# A minibinder on the helical face of Arp2/3 complex subunit 5

The surface covered by this binder is a run of helices and short connecting loops on actin-related protein 2/3 complex subunit 5 from Oomycota. It mixes nonpolar side chains, notably leucines and methionines, with serines, threonines, a histidine and an aspartate. The binder is a helical protein of 90 residues.

Target sequence: MGEDENSIAEEVQSRNSNVKRLLSERKNEEAVKASLSNPPVSSKNDSMKILNTQSILAAITACNKGEMQRAIESLTLEEEDTLMKYLTKLLATPSQSSLILDWHTKLSVKAGMGCIMRALTDRKTV

Starting binder sequence: MSKLFEELFDKPKDKYDLGSGFAALLADPRGSLEDLKEYKEAVEEFAEEKEDDEELYEVAEKLVNLLDTILNEYADEYEKFKKYLDELNQ

Modelled complex:
Amino acid sequence: MGEDENSIAEEVQSRNSNVKRLLSERKNEEAVKASLSNPPVSSKNDSMKILNTQSILAAITACNKGEMQRAIESLTLEEEDTLMKYLTKLLATPSQSSLILDWHTKLSVKAGMGCIMRALTDRKTV
Amino acid sequence: MSKLFEELFDKPKDKYDLGSGFAALLADPRGSLEDLKEYKEAVEEFAEEKEDDEELYEVAEKLVNLLDTILNEYADEYEKFKKYLDELNQ
């Protein structure tokens, strides 16, 4: 495992810690946005990809409906694409389908079908 | 009934099949708008059969709403996406 993998691992772990801190402070909208920064798309370490996916899931699980709406409205185009990749990944697993569909639907309405298409076809996978 | 329907639209068994079935349909270049509409109808039938299961009914209702959004508001984009996805597989 090269130096790039070590840097990615440190960044993923640091982001997970930051997301947990924001959640403990009830800053759920900020936790969602923080979780979307610099996803480990270049990593070959599945454990780090799983950890970052868990950070995303923790942040979106913590949001009530008002926080979800505001978080989605606050996303940049890059953050929308990143979140859609995670929601698509999570939806394909048999877990928490009701929560994931709430987020997927709200994001789809705002960001449109192009966001969905990019998430499914981009080679930089989360 | 086409092979695609048999492969993608076996009657859903539980609420988790609903989410993963939708994801599989989106990823398959053969998943036409007509297939999407038929999947929505299958989800509606499944929800009616399981209406006593509140959690399952809620998941099914959310999926139907999402499918409606794609069918009613993004039909042209969906077809362009499927054409593009099909071209990637050639």

All structures and effects on binding described here are computed by a structure prediction model, and none is measured in a laboratory.

In the starting model, the binder's helix 2 presents Y16, F22, A23 and L26 to target L91, A92, P94, S95 and L120. Its helix 4 lies along the target from S98 to T121. Each design is made from, and compared with, the baseline, meaning the best sequence so far. Substitutions always refer to the binder.

## Along helix 4 and beside target L91

The first design, Y16M+K62D+E77I, is inferior to the starting baseline by the score. In the baseline, binder Y16 rests on target P94 and S95, binder E77 touches target M113, and binder K62 forms a hydrogen bond to target S98 and a salt bridge to D102. Aspartate at 62 would face a like charge, a plausible penalty, although the three effects cannot be separated. The model cannot place this variant confidently, so its new contacts are unknown.

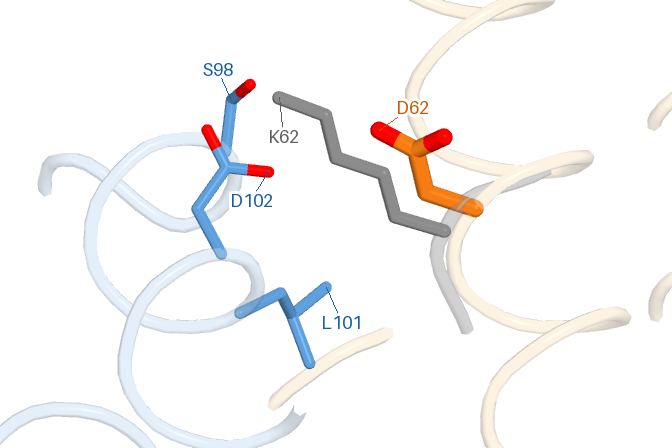
K62D is shown with the variant laid onto the baseline's pose, the old side chain in gray, the new one in orange and target S98, L101 and D102 in blue. The close-ups each come from a single predicted structure, whose polar contacts are dashed; the text goes by what most predictions agree on, which may be fewer bonds.

V59L is expected to give a weaker binder. Binder V59 sits against target S98, and no reliable pose emerges for the leucine variant. Both side chains are nonpolar, but leucine reaches farther and may need more room than this spot offers.

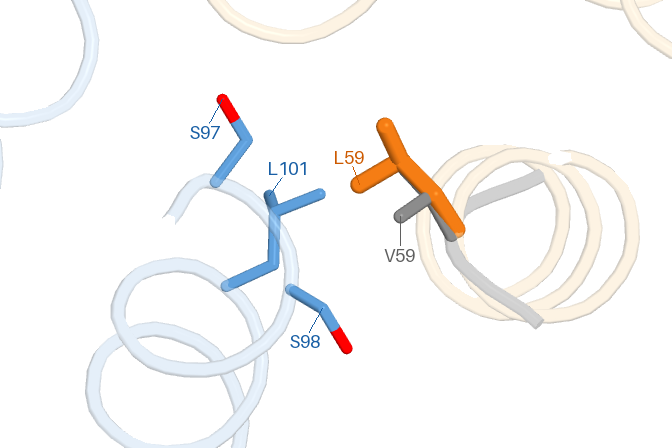
V59L is shown beside target S97, S98 and L101.

With Y78F, the design is inferior by the score. Binder Y78 lies against target M113, and phenylalanine keeps the ring while dropping the hydroxyl. That hydroxyl has no identified hydrogen bond to the target, and the variant's placement is uncertain, so the contacts do not explain the loss.

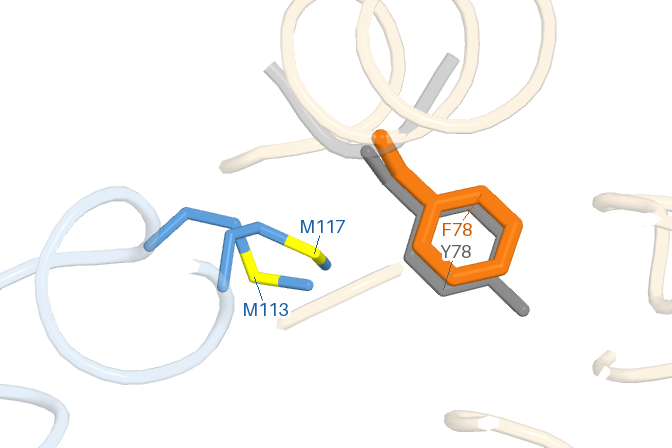
Y78F appears with target M113 and M117.

S20D yields a weaker predicted binder. Binder S20 only grazes target L91 and A92. Aspartate would bring a charge near two nonpolar side chains, which may be costly if it has to shed water, but there is no dependable model of the new contacts.

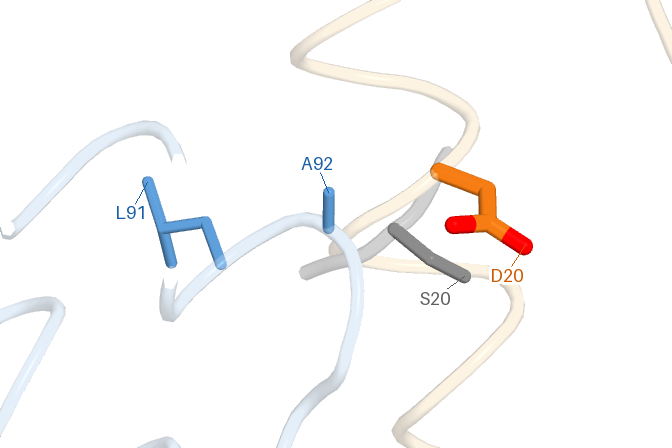
S20D is drawn next to target L91 and A92.

The score rates E77V as inferior. Binder E77 leans on target M113, as glutamate can do through the carbon portion of its side chain. The variant has no settled pose; valine may be too short to replace that contact, and its branching near the backbone is less suited to a helix.

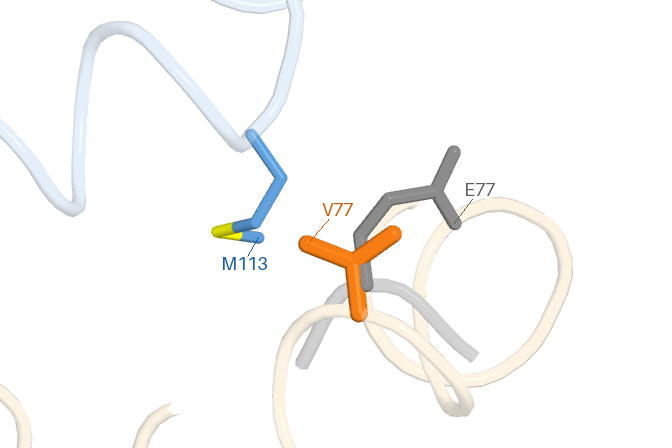
E77V is shown with target M113.

S20T+F22I+L66V is expected to bind more weakly than the baseline. Binder S20 and F22 originally meet target L91, the serine only lightly, while binder L66 rests on target H104. All three replacements are beta-branched, meaning that they fork at the first side-chain carbon. They could strain the helices or reduce packing, but the uncertain structure singles out none of them.

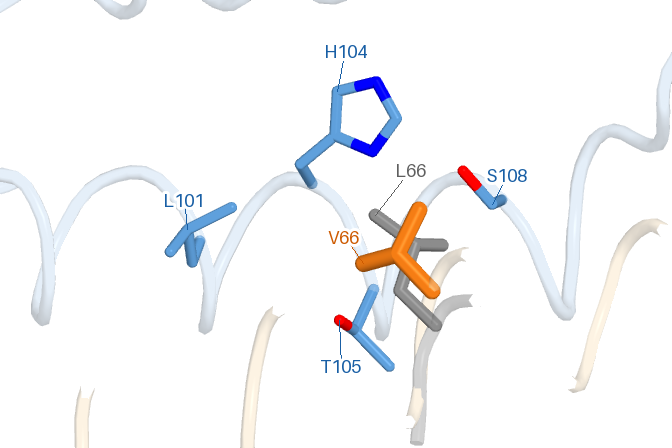
L66V appears among target L101, H104, T105 and S108.

## The target's leucines and the neighboring serines

L26A is inferior by the score. Binder L26 makes a nonpolar contact with target L120. Alanine's lone methyl group probably cannot span the same distance, though the variant is not positioned well enough to confirm a gap.

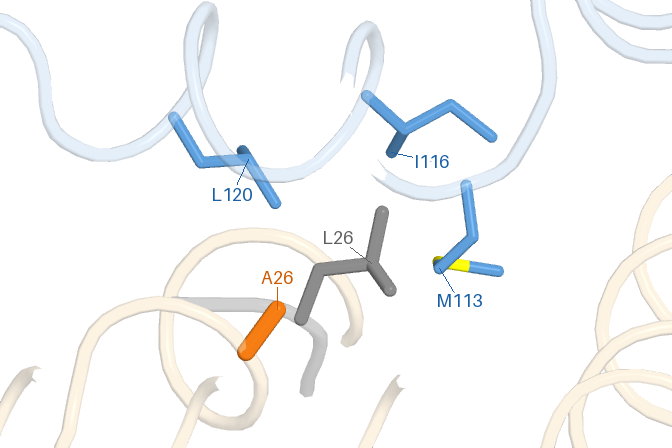
L26A is shown with target M113, I116 and L120.

A weaker binder is predicted for E58L. Binder E58 just brushes target S98, and the new leucine cannot be located reliably. Glutamate can accept a hydrogen bond from a serine and interacts well with water, so this position may prefer a polar side chain.

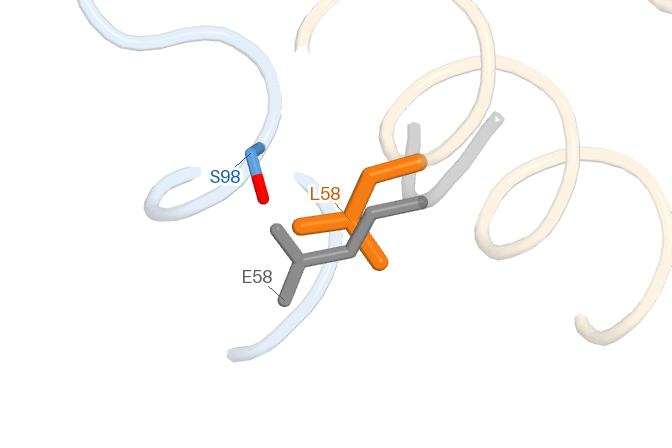
E58L is drawn beside target S98.

G19A+A42I+E73D comes out inferior by the score. Binder G19 has only marginal contact with target L91, and binder A42 and E73 have no consistent target partner. With no trustworthy pose for the variant, the contacts leave this result unexplained.

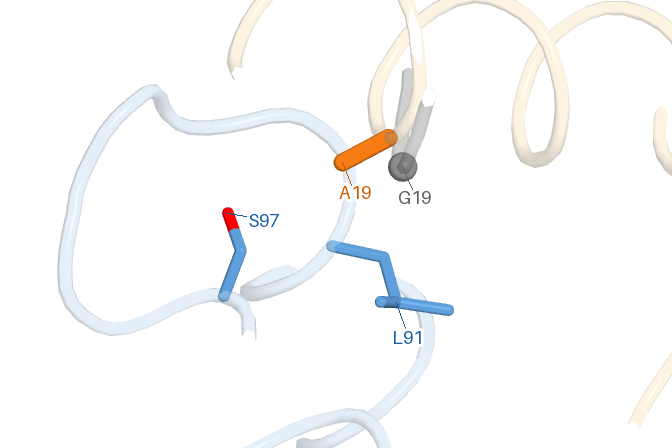
G19A appears with target L91 and S97.

The L63I design is expected to be a weaker binder. Binder L63 presses against target L101, and isoleucine offers the same atoms with the branch moved closer to the backbone. The new arrangement is unresolved, but the result suggests that shape matters here as well as nonpolar character.

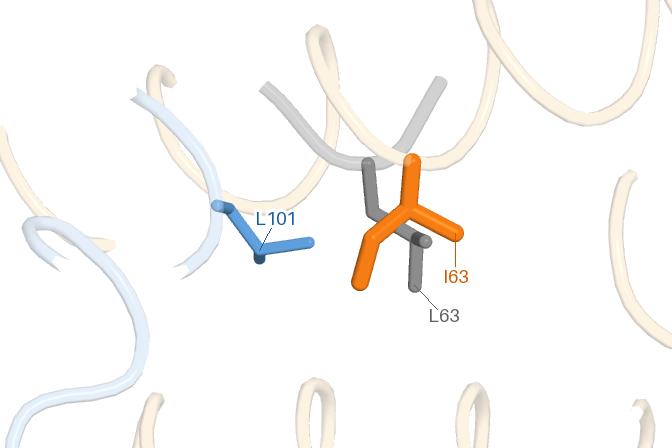
L63I is shown next to target L101.

## Around the target's P94 loop and D102

By the score, S20V is inferior to the baseline. Valine might seem a good match for target L91 and A92, which binder S20 touches lightly, yet no convincing pose results. Since a charged and a nonpolar replacement each lose on their own, serine's small size may be what suits this position.

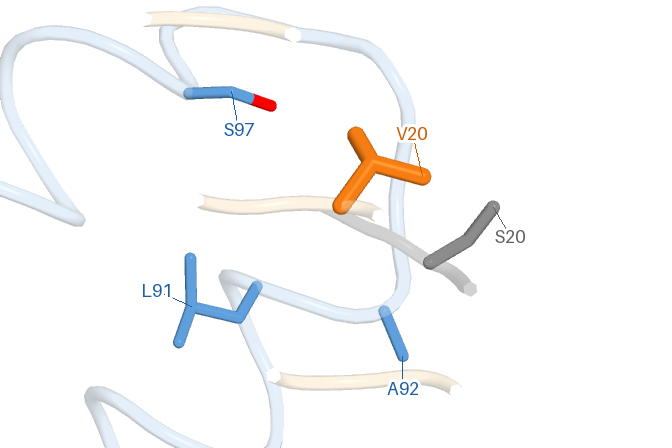
S20V is drawn with target L91, A92 and S97.

Y16L+G19K+S20I is predicted to weaken binding. It removes the binder ring that covers target P94 and S95 and enlarges two small residues near target L91. Aromatic rings often pack well on proline, so lost packing and crowding are both possible causes. The variant's pose is too uncertain to choose between them.

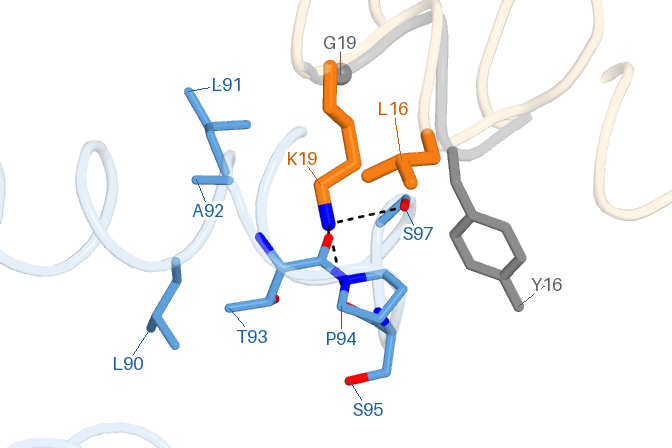
G19K and Y16L are shown along target L90 through S95, together with S97.

S20M+A23I+E77V also proves inferior by the score. In the baseline, binder S20 skims target L91 and A92, binder A23 rests on target A92, and binder E77 meets target M113. The replacements cannot be placed with confidence. Because E77V is already unfavorable alone, and position 20 is sensitive, this design says little about isoleucine at 23.

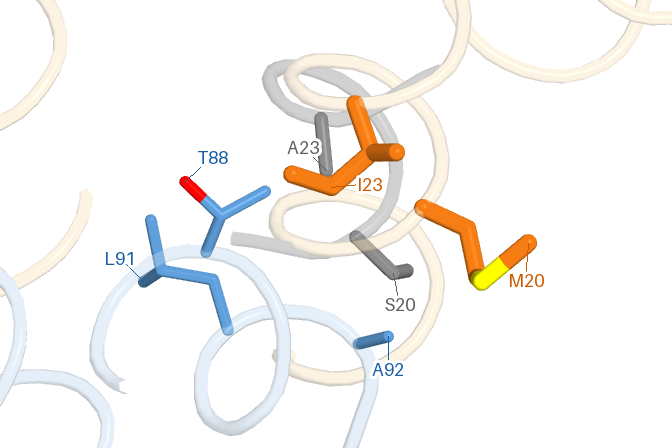
A23I and S20M appear beside target T88, L91 and A92.

For K62R, the expectation is a weaker binder. Binder K62 lies against target L101 and D102, with a salt bridge to D102 and a hydrogen bond to S98. Arginine keeps the positive charge but gives no reliable pose. Its broad, flat tip may fit this arrangement less well than lysine's compact amino group.

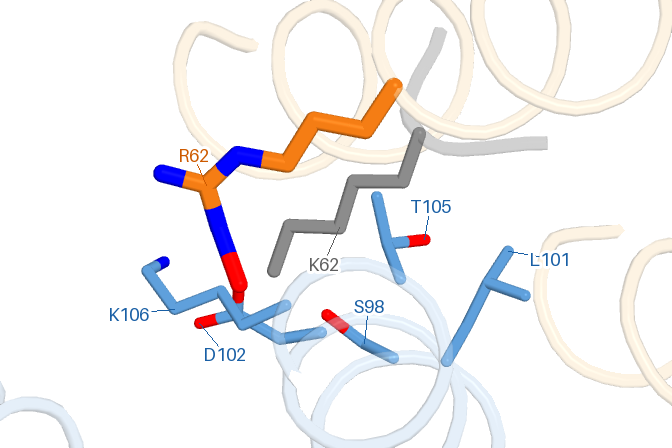
K62R is shown with target S98, L101, D102, T105 and K106.

K11E+G19F+P29E is inferior by the score. Binder K11 and P29 sit in loops without lasting target contacts, while binder G19 lies at the edge of target L91. A phenyl ring could crowd that spot, or the loop substitutions could disturb the binder itself; the poorly defined complex settles neither possibility.

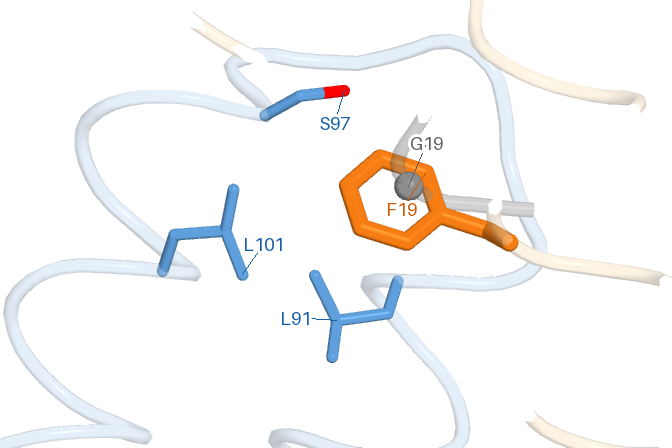
G19F is drawn among target L91, S97 and L101.

G19R+K62D+L88F is expected to bind more weakly. Binder G19 and L88 make only glancing contacts, with target L91 and T121 respectively, whereas binder K62 supplies the salt bridge to target D102. Charge reversal is again a reasonable suspect, but K62D is never tested alone and the new contacts are undetermined. The starting sequence remains the baseline.

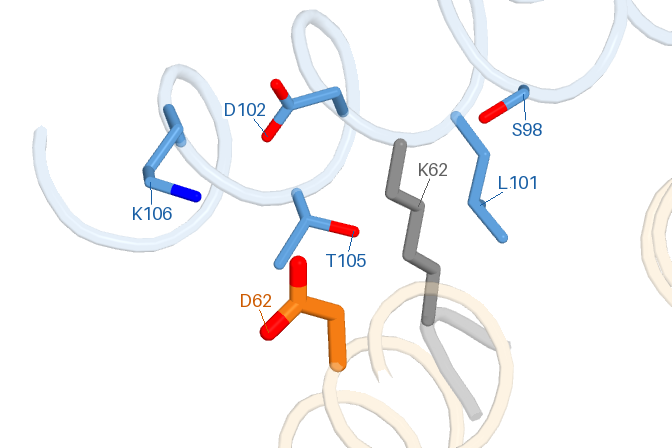
K62D appears with target S98, L101, D102, T105 and K106.

## The patch at target T88, L91 and A92, and the binder's periphery

A23V is far superior by the score and becomes the baseline. Binder A23 touches only target A92, whereas V23 packs against T88, L91 and A92. Its two extra methyl groups appear to fill space that alanine leaves open, which may outweigh valine's poorer fit to a helix.

Contacts also appear on helix 4. Binder E58 gains a hydrogen bond to target S98, binder K62 adds packing against that serine, and binder Y74 gains a hydrogen bond to the backbone of target S108. These distant gains suggest that one local improvement helps seat the whole binder.

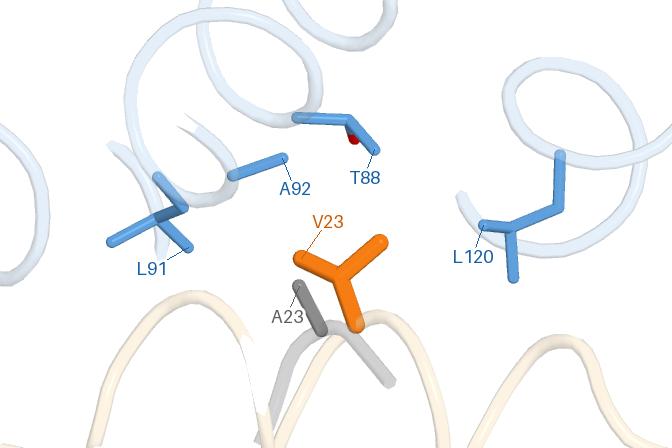
A23V is shown with target T88, L91, A92 and L120.

Adding D10N+G19T+A24K gives what is expected to be a stronger binder, and all three substitutions join V23 in the baseline. Where binder G19 scarcely reaches target L91, T19 forms a hydrogen bond to its backbone and packs against both L91 and L101. Threonine suits such a site because it offers a hydroxyl and a methyl group in a compact side chain.

Binder positions 10 and 24 have no steady target contact before or after, so T19 is the likeliest contributor, although no design isolates it. The alanine, lysine, phenylalanine and arginine tried at 19 all lack that hydroxyl, but they also come with other substitutions and without V23, which limits the comparison.

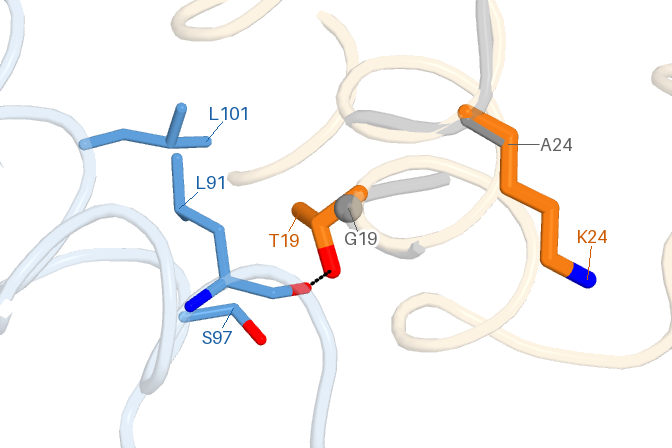
G19T and A24K are drawn with target L91, S97 and L101.

E51K is about level with the baseline by the score and is not carried forward. Binder position 51 lies in a loop, where neither glutamate nor lysine consistently touches the target, which may explain why the charge reversal is tolerated. Elsewhere, binder F81 loses its contact with target L120 without a clear effect on the outcome.

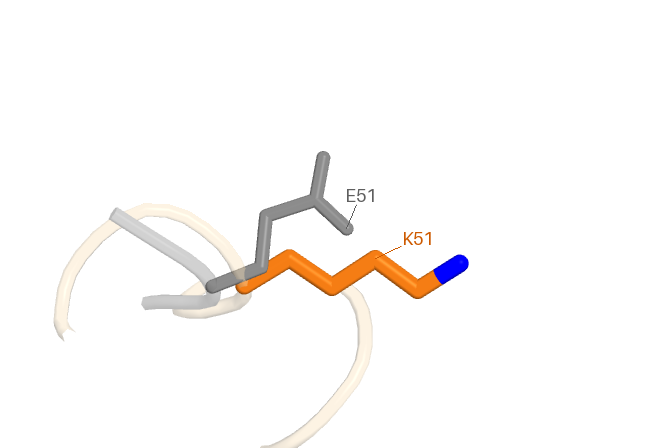
E51K is shown with no target residue close enough to be drawn.

## The whole interface

The best design overall is D10N+G19T+A23V+A24K. It is far superior to the starting sequence by the score, and its interface is predicted with confidence.

Final binder sequence: MSKLFEELFNKPKDKYDLTSGFVKLLADPRGSLEDLKEYKEAVEEFAEEKEDDEELYEVAEKLVNLLDTILNEYADEYEKFKKYLDELNQ

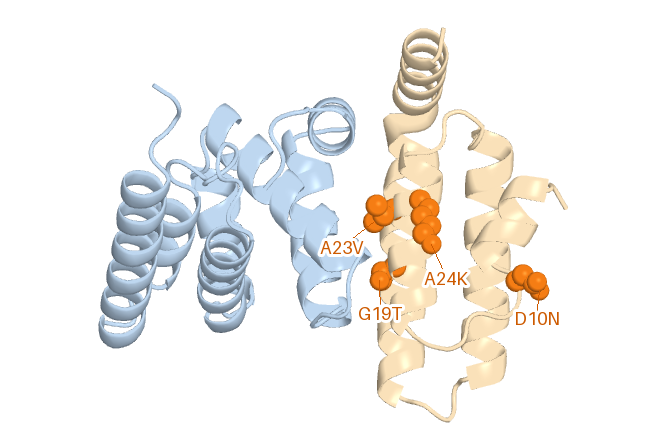
The whole final complex is shown with the target in pale blue, the binder in pale orange and the side chains that differ from the start as orange spheres.

On the binder's helix 2, the predictions favor compact side chains fitted closely around target L91. Valine at 23, spanning target T88, L91 and A92, has the clearest support. Threonine at 19 combines packing with a hydrogen bond, and a small serine at 20 accompanies a backbone-to-backbone hydrogen bond with target L91. Around them, the binder places aromatic Y16 on target P94 and S95, with a hydrogen bond to the S95 backbone. Binder K15, F22 and L26 meet target S97, L91 and L120, respectively.

On helix 4, the favored arrangement has lysine at 62, pairing with target D102, and glutamate at 58, which joins it in hydrogen bonding to target S98. Nonpolar binder residues flank the lysine: V59 on target S97 and S98, L63 on target L101, and L66 on target H104 and T105. Farther along, binder Y74 bonds to the backbone of target S108 and V109 and joins binder E77 and Y78 around target M113. Binder F81 covers target M117, L120 and T121.

The predictions argue against enlarging binder S20, trimming L26, or trading E58 or E77 for a nonpolar residue. Even the conservative V59L, K62R, L63I and Y78F are disfavored, though all of these results come from the starting background. What the predictions favor for this target is keeping the existing shapes and the charge pair while adding modest, well-fitted bulk beside target L91.